User: The target is a bacterial SDR family oxidoreductase: MFGLVNNAGANDGIGLENGTPERFMESLQQNLLHYYALAQFALPLLKVSVGAIVNISSKVAMTGQGGTSAYAAAKGAQLALTREWAAELLPYGIRVNAVVPAEVMTPLYQTWLNTVGDPEKELSRIKSRIPLGHRMTTVEEIGALAAFLLSPTMSGHTTGQHLSADGGYVHLDRALT

The starting design is a 78-residue minibinder: GKTYKLRSKDYKLNDDITIEVFLEDVTNHDDPGDTTWINNYYIVRNKKKGLEFLQSNDEQPSDLDDAYDSVKAFVLQV

Predicted complex (target, then binder):
Amino acid sequence: MFGLVNNAGANDGIGLENGTPERFMESLQQNLLHYYALAQFALPLLKVSVGAIVNISSKVAMTGQGGTSAYAAAKGAQLALTREWAAELLPYGIRVNAVVPAEVMTPLYQTWLNTVGDPEKELSRIKSRIPLGHRMTTVEEIGALAAFLLSPTMSGHTTGQHLSADGGYVHLDRALT
Amino acid sequence: GKTYKLRSKDYKLNDDITIEVFLEDVTNHDDPGDTTWINNYYIVRNKKKGLEFLQSNDEQPSDLDDAYDSVKAFVLQV
Repeated sequence: MFGLVNNAGANDGIGLENGTPERFMESLQQNLLHYYALAQFALPLLKVSVGAIVNISSKVAMTGQGGTSAYAAAKGAQLALTREWAAELLPYGIRVNAVVPAEVMTPLYQTWLNTVGDPEKELSRIKSRIPLGHRMTTVEEIGALAAFLLSPTMSGHTTGQHLSADGGYVHLDRALT
Repeated sequence: GKTYKLRSKDYKLNDDITIEVFLEDVTNHDDPGDTTWINNYYIVRNKKKGLEFLQSNDEQPSDLDDAYDSVKAFVLQV
């Protein structure tokens, strides 16, 4: 069985005031175009094997962060394409789903953290904002969810869905937690 | 135009899983406003599960070995 996992993108801080139409389009090229291009490239292989697509998006597709118009547009579009492709590819039995993380400790995240003035204080502050267990999601947890969504035996009736793996970051009322 | 520099290497994670790692430099060196941009892709083959998949990432690794190390934890769950 052939599958596709789209996970490219970077928050580049192209906001409404500080950006330009040209930088906005460049950001979409970097954060969105690859999702479409790789899906189109993979489609013949997906059809032959009755495969699946997993799009890794972001909490920014569901929340307002400020100062990141292009990244937010790209991540929102990834959710829209998830639903659109799920509908379009139904005749072939191809499932299309998204994973929506918030804070995930990656090597790149650790590198950024090492550049702040007080890494331990900043990390503690970030964790305090995550309701479930006051910890970040692990790469292993994201991988396990992607594996579930790629598996026709485990998730064979799941398509068009946006599955958050964020410790409750997006959907839980912060005034009550 | 753009200049593409593609590097790749095959890795054997275990008896069942192989990973082909690709790093593609897609930085537009002719545009003074552009920043360095490296795409990293993986073709993962798990013959125990009969699964092959293409994955794109955005980690900006320093070389092929770093890219491989960064994806291993994810691949073991799939």

Advisor: All structures and binding effects discussed here are computed, and none is measured.

User: What is the predicted binding consequence of Ser56→Thr with Asp58→Thr in the binder?

Advisor: None. Binder Ser56, on strand 4, pairs its backbone with target Val5 and Asn7. Threonine keeps the Val5 pairing, holds the Asn7 backbone less fully and adds contact with target Leu38. In the following loop, Thr58 rests on target Ala8 and Gly9 as aspartate does, but loses the hydrogen bond to Gly9. Gains and losses may cancel. The starting design remains the incumbent, the best so far and the basis of the next mutant.

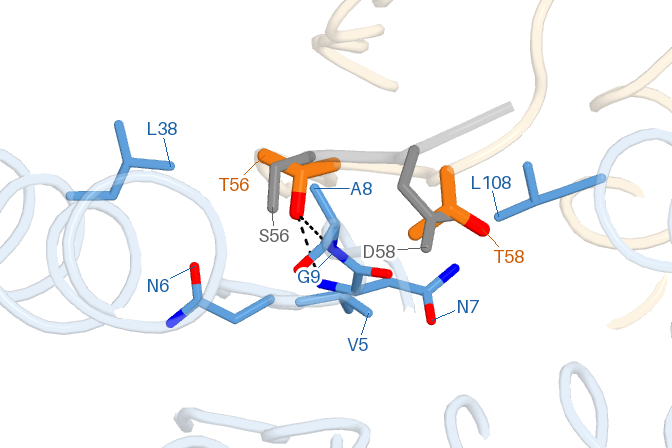
Ser56→Thr and Asp58→Thr near target Val5 to Gly9 and Leu38, with old side chains gray, new ones orange and target residues blue. Each close-up shows one of several predicted models, with close polar atoms joined by dashes; a bond that most other predictions lack is treated as absent in the text.

User: Is Asp34→Glu an upgrade?

Advisor: No, the prediction is more of a sidegrade. This binder loop residue lies near target Glu26, and both are negatively charged. Glutamate lengthens the side chain but keeps the charge, so any repulsion presumably persists. Asp34 stays.

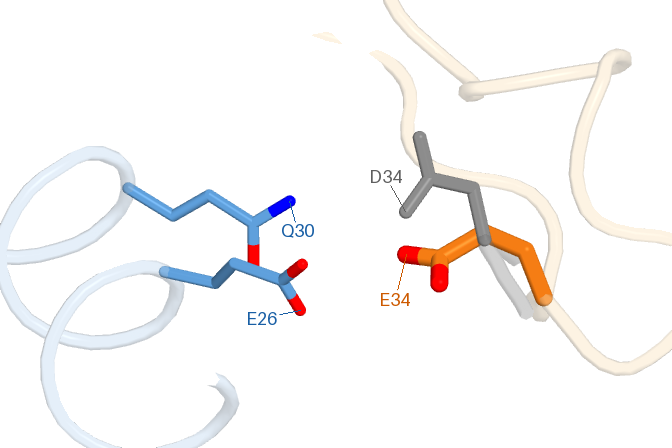
Asp34→Glu with target Glu26 and Gln30.

User: Is the Leu51→Glu mutant a stronger binder?

Advisor: No, it is predicted to be weaker. Binder Leu51, on strand 4, lies against target Met1, a pairing of two hydrophobic side chains. With glutamate, the binder has no reliable placement on the target. A charged group is probably a poor partner for methionine, and leucine is kept.

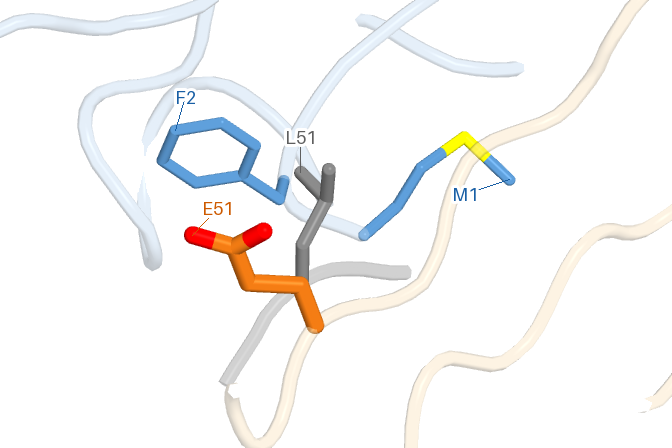
Leu51→Glu beside target Met1 and Phe2.

User: What happens to binding if we go with Asn39→Leu and Gly50→Thr?

Advisor: Predicted binding gets weaker. In the incumbent, Asn39 on strand 3 has no lasting contact with the target, while Gly50 on strand 4 pairs its backbone with target Met1. A branched threonine might disturb a backbone shape that glycine adopts easily. However, the mutant's binding position is uncertain, and neither replacement can be blamed alone. Both are dropped.

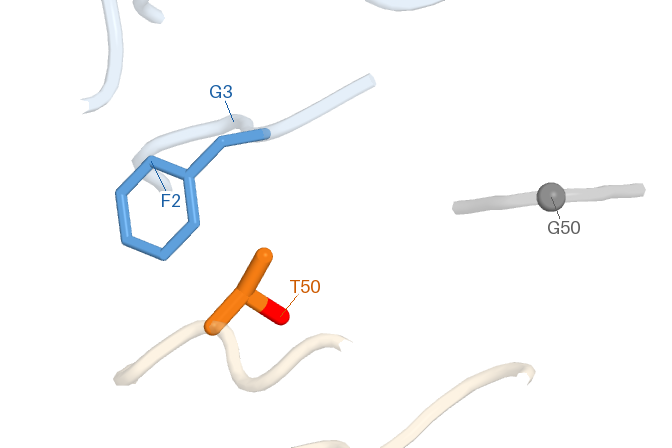
Gly50→Thr near target Phe2 and Gly3, with the mutant laid onto the earlier design's pose.

User: What happens to affinity for the target when Leu51→Tyr is introduced into the binder?

Advisor: Computed affinity falls. Leucine's contact with target Met1 gives way to a complex that cannot be modelled with confidence. Tyrosine offers plenty of nonpolar surface, so the result suggests that shape matters too, or that its hydroxyl is unwelcome. The incumbent stands.

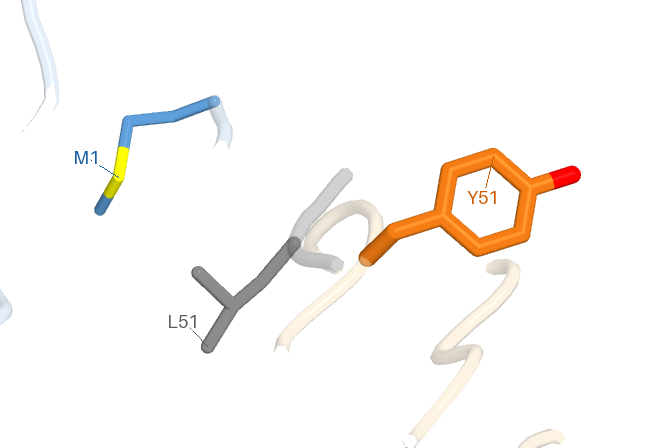
Leu51→Tyr beside target Met1, with the mutant superimposed on the earlier design's pose.

User: Describe the predicted binding consequence of Tyr41→Glu with Glu59→Leu.

Advisor: Decline. Binder Tyr41 reaches from strand 3 to target Leu38, whereas loop residue Glu59 only grazes target Leu108. The mutant finds no convincing bound arrangement. Trading an aromatic ring for a charge beside leucine is a plausible cost, though the replacement at 59 could also contribute. Neither is carried forward.

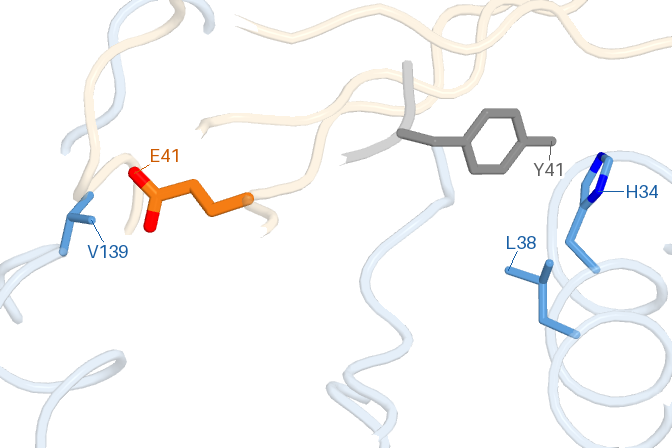
Tyr41→Glu with target His34, Leu38 and Val139, the mutant overlaid on the earlier design's pose.

User: Is Trp37→Thr an upgrade?

Advisor: No, it comes out as a sidegrade in the predictions. Binder Trp37, on strand 3, leans on target Gln30, while the much smaller threonine makes no consistent contact. Binder Asp34 also ceases to sit near the like charge of target Glu26. Either the tryptophan contact is worth little, or reduced repulsion offsets its loss. Trp37 remains.

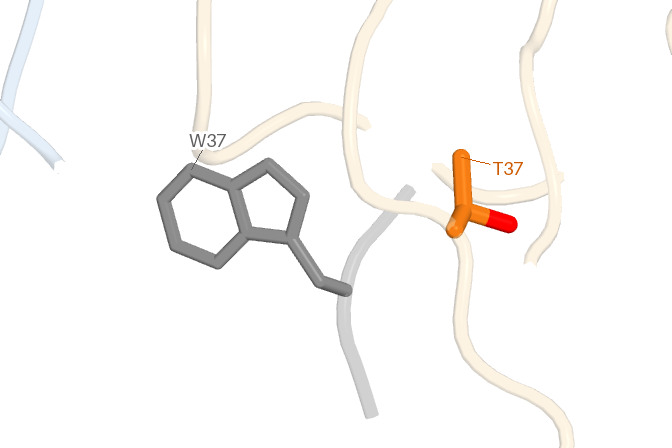
Trp37→Thr, with the old binder laid onto the new pose and no target residue close enough to be drawn.

User: Does the Leu51→Ala mutant bind more strongly?

Advisor: No, it is expected to bind more weakly, so Leu51 stays. Alanine is nonpolar but probably too short to cover target Met1 as leucine does, and no dependable bound structure emerges. Together with glutamate and tyrosine, it suggests that this position needs a hydrophobic side chain of about leucine's size and shape.

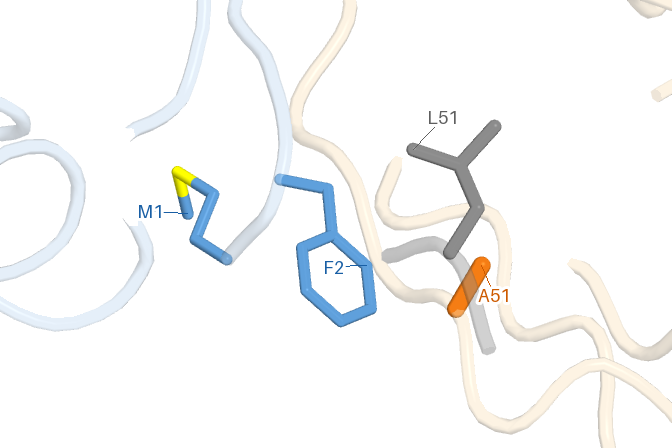
Leu51→Ala next to target Met1 and Phe2.

User: What happens to binding with Asp31→Lys and Asp58→Leu?

Advisor: Nothing really; predicted binding is roughly unchanged. Lysine at binder loop position 31 could relieve the repulsion between Asp31 and target Glu26. Leucine at 58, meanwhile, cannot make aspartate's side-chain hydrogen bond to the backbone of target Gly9. A trade-off is conceivable, but the mutant's placement is too doubtful for contacts to explain the result. The incumbent keeps both aspartates.

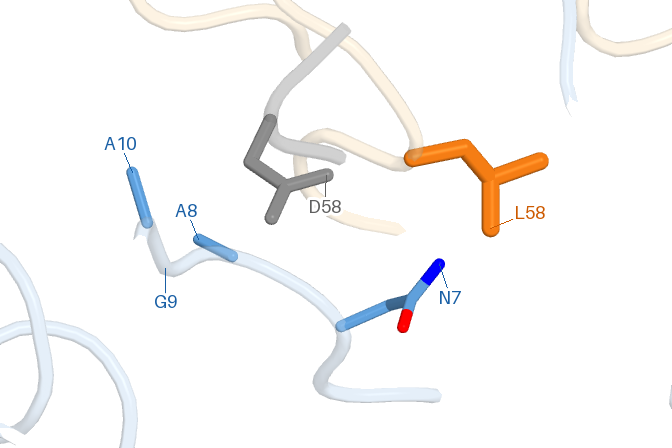
Asp58→Leu near target Asn7 to Ala10, with the mutant set onto the earlier design's pose.

User: What happens to affinity when Gln55→Phe is introduced?

Advisor: Predicted affinity rises sharply, and this mutant becomes the incumbent. On binder strand 4, both side chains contact target Val5, but a hydrophobic ring probably suits valine much better than a polar amide does. The adjoining binder loop also engages more closely: Asp58 meets target Asn7, and Glu59 gains hydrogen bonds to target Thr106 and the backbone of Leu108. Binder Asp34 is no longer near target Glu26, so the benefit may extend well beyond position 55.

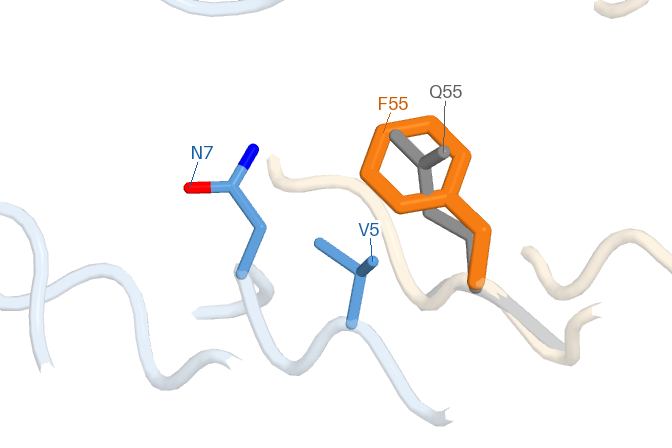
Gln55→Phe with target Val5 and Asn7.

User: Give a verdict on the predicted effect of Asp58→Thr with Glu59→Val.

Advisor: Decline, and a large one. Binder Glu59 hydrogen-bonds to target Thr106 and the Leu108 backbone while lying against Pro107 and Leu108. Valine keeps none of this. Binder Thr58 gains a hydrogen bond to target Gly9 but gives up packing with Asn7 and Ala8.

The interface shifts elsewhere too. Binder Phe53 and Ser56 lose their hold on target Val5, and a new salt bridge from binder Asp31 to target Arg23 does not compensate. Thr58 appears in an earlier neutral mutant, which points toward the loss of Glu59, but that is a different background and does not isolate the cause. Both replacements are set aside.

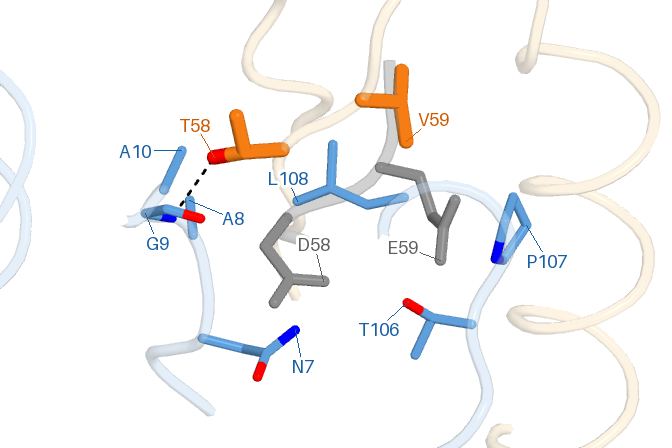
Asp58→Thr and Glu59→Val with target Asn7 to Ala10 and Thr106 to Leu108.

User: Is Lys2→Ser with Leu54→Tyr an upgrade?

Advisor: No, it is a major predicted downgrade. Binder Lys2, on strand 1, merely brushes target Gln29. Leu54 is central to strand 4, pairing its backbone with target Gly3 and Val5 and setting its side chain against Leu4. The mutant cannot be placed reliably. A bulky tyrosine disrupting the strand pairing seems the likelier cause, although the two replacements are not separated. The incumbent is unchanged.

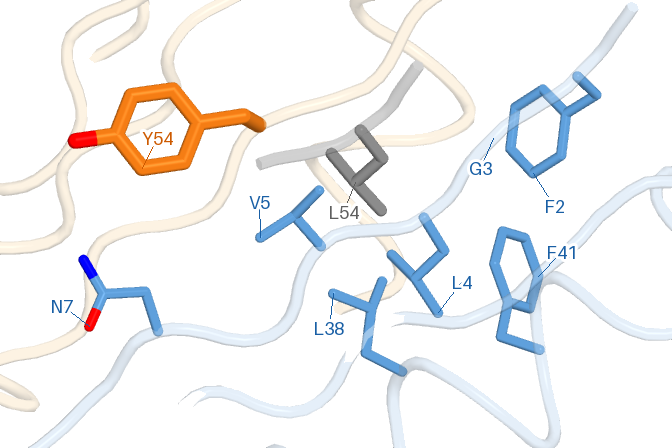
Leu54→Tyr among target Phe2 to Val5, Leu38 and Phe41.

User: Is the Gln77→Val mutant a stronger binder?

Advisor: No, it is modelled as weaker. Gln77, at the end of the binder's helix, rests against Glu140 and Gly143 in a target helix. Valine keeps these contacts and adds target Ala144, while binder Asp58 loses its packing with target Asn7. The local contacts do not explain the decline. Valine's low preference for helices, or its lack of a polar group beside Glu140, may matter. Gln77 is retained.

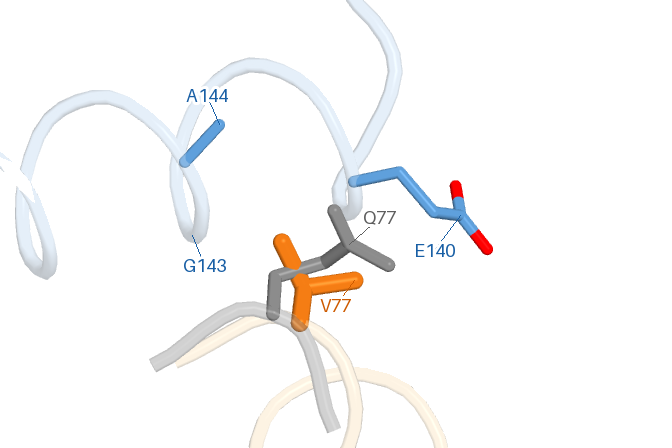
Gln77→Val facing target Glu140, Gly143 and Ala144.

User: What happens to binding if we go with Phe53→Leu and Phe55→Met?

Advisor: It is predicted to improve, making this mutant the incumbent. On binder strand 4, Leu53 keeps phenylalanine's contacts with target Gly3 and Val5 and adds Leu4 and Leu150. Met55 continues to cover target Val5, though binder Val78 loses a contact with target Gly143. The more flexible side chains may fit this hydrophobic surface better than two rigid rings. The gain belongs to the pair, and it suggests that position 55 need not be aromatic.

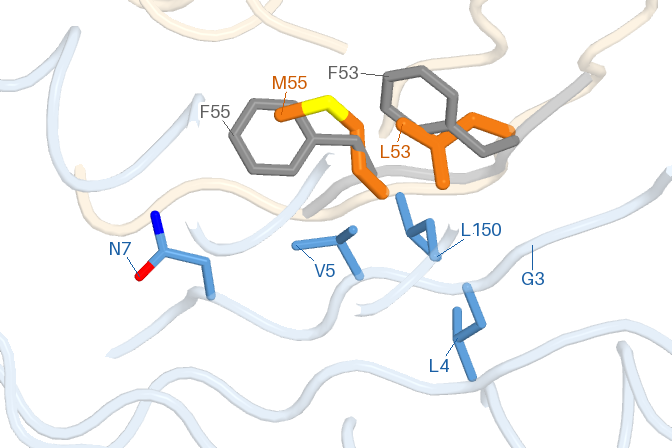
Phe53→Leu and Phe55→Met with target Gly3, Leu4, Val5 and Leu150.

User: What does Gln77→His do to affinity for the target?

Advisor: Computed affinity holds steady. Histidine gives up glutamine's packing with target Glu140 and Gly143 and only skims Ala147, while binder Phe74 picks up target Val139. Close packing at 77 therefore seems dispensable. Since valine fares worse despite touching more, polarity or compatibility with the helix may count for more here. The incumbent keeps Gln77.

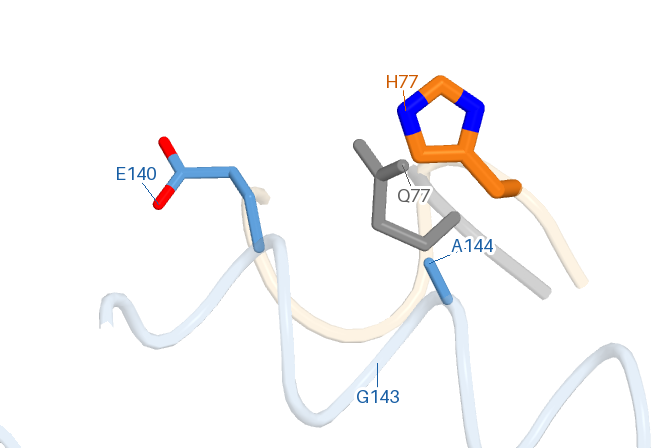
Gln77→His near target Glu140, Gly143 and Ala144.

User: Describe the predicted binding consequence of Asn57→Ser.

Advisor: Improvement. Binder Asn57, at the end of strand 4, hydrogen-bonds to target Asn7, whereas serine makes only glancing contact with Asn7 and Ala8. Binder Asp58 also loses its packing with target Asn7, so the contacts do not account for the gain. A smaller side chain may be easier to accommodate where the strand becomes a loop. The Ser57 mutant is now the incumbent.

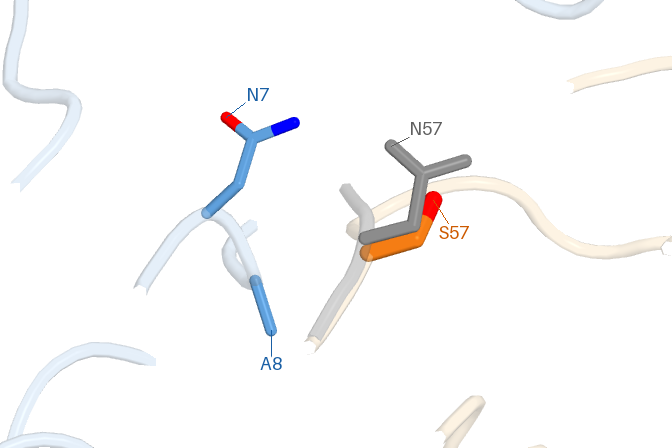
Asn57→Ser beside target Asn7 and Ala8.

User: Is Ser57→Gln an upgrade?

Advisor: No, it is a predicted downgrade. Like serine, glutamine hardly engages target Asn7 and Ala8, and binder Trp37 loses its contact with target Ala10. The longer side chain appears to add bulk without a useful interaction. Serine ranks above both amides, consistent with a preference for small size, and it stays.

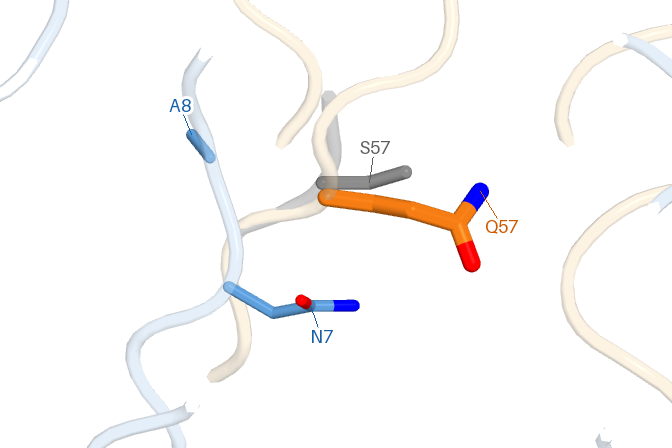
Ser57→Gln beside target Asn7 and Ala8.

User: Is the mutant with Leu51→Lys and Val78→Asn a stronger binder?

Advisor: No, it is predicted to be much weaker. Binder Leu51 lies against target Met1, and Val78, just past the binder's helix, against target Ala147. Both nonpolar contacts are offered a charged or polar substitute, and no trustworthy complex results. This fits the other losses at position 51, but the share due to Asn78 is unknown. Neither replacement is kept.

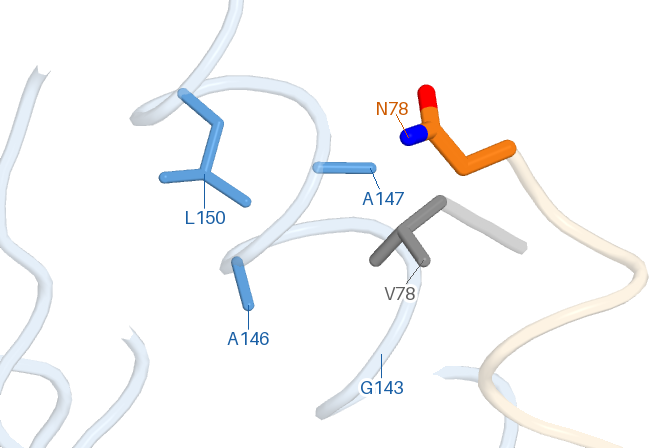
Val78→Asn with target Gly143, Ala146, Ala147 and Leu150.

User: Which design ranks best overall?

Advisor: The incumbent carrying Phe53→Leu, Gln55→Met and Asn57→Ser relative to the start. Its predicted binding is far better than the starting design's, and its interface is modelled with confidence.

Its sequence is: GKTYKLRSKDYKLNDDITIEVFLEDVTNHDDPGDTTWINNYYIVRNKKKGLELLMSSDEQPSDLDDAYDSVKAFVLQV

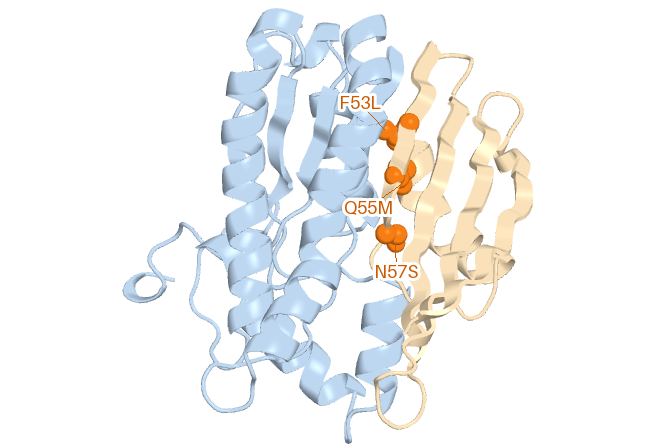
The whole final complex, with the target pale blue, the binder pale orange and side chains that differ from the start as orange spheres.

User: What does this target want from a binder?

Advisor: The predictions favor a binder strand, positions 50 to 56, that pairs its backbone with target Met1, Gly3 and Val5 and presents well-fitting hydrophobic side chains. That means Leu51 against target Met1, Leu53 against Val5 and Leu150, and Leu54 against Phe2, Leu4 and Phe41. The largest single gain comes from making binder position 55 hydrophobic beside target Val5, and methionine there with Leu53 ranks above two phenylalanines.

Further along the binder, they favor a small serine at 57 and appear to favor Glu59, which hydrogen-bonds to the target loop at Thr106 and Leu108. Binder Tyr41 covers target Leu38, and binder Phe74 and Val78 meet the target helix from Ile142 to Ala147, though their individual contributions are not isolated. Position 77 accepts glutamine or histidine.

The predictions argue against charged, very small or bulky aromatic residues at binder position 51, the larger amides at 57 and valine at 77. Paired replacements also caution against tyrosine at 54, threonine at 50, a charge at 41 and losing Glu59. The replacements tried at 31, 34 and 37 bring no predicted gain, so the paired strand and the loop after it deserve the most care.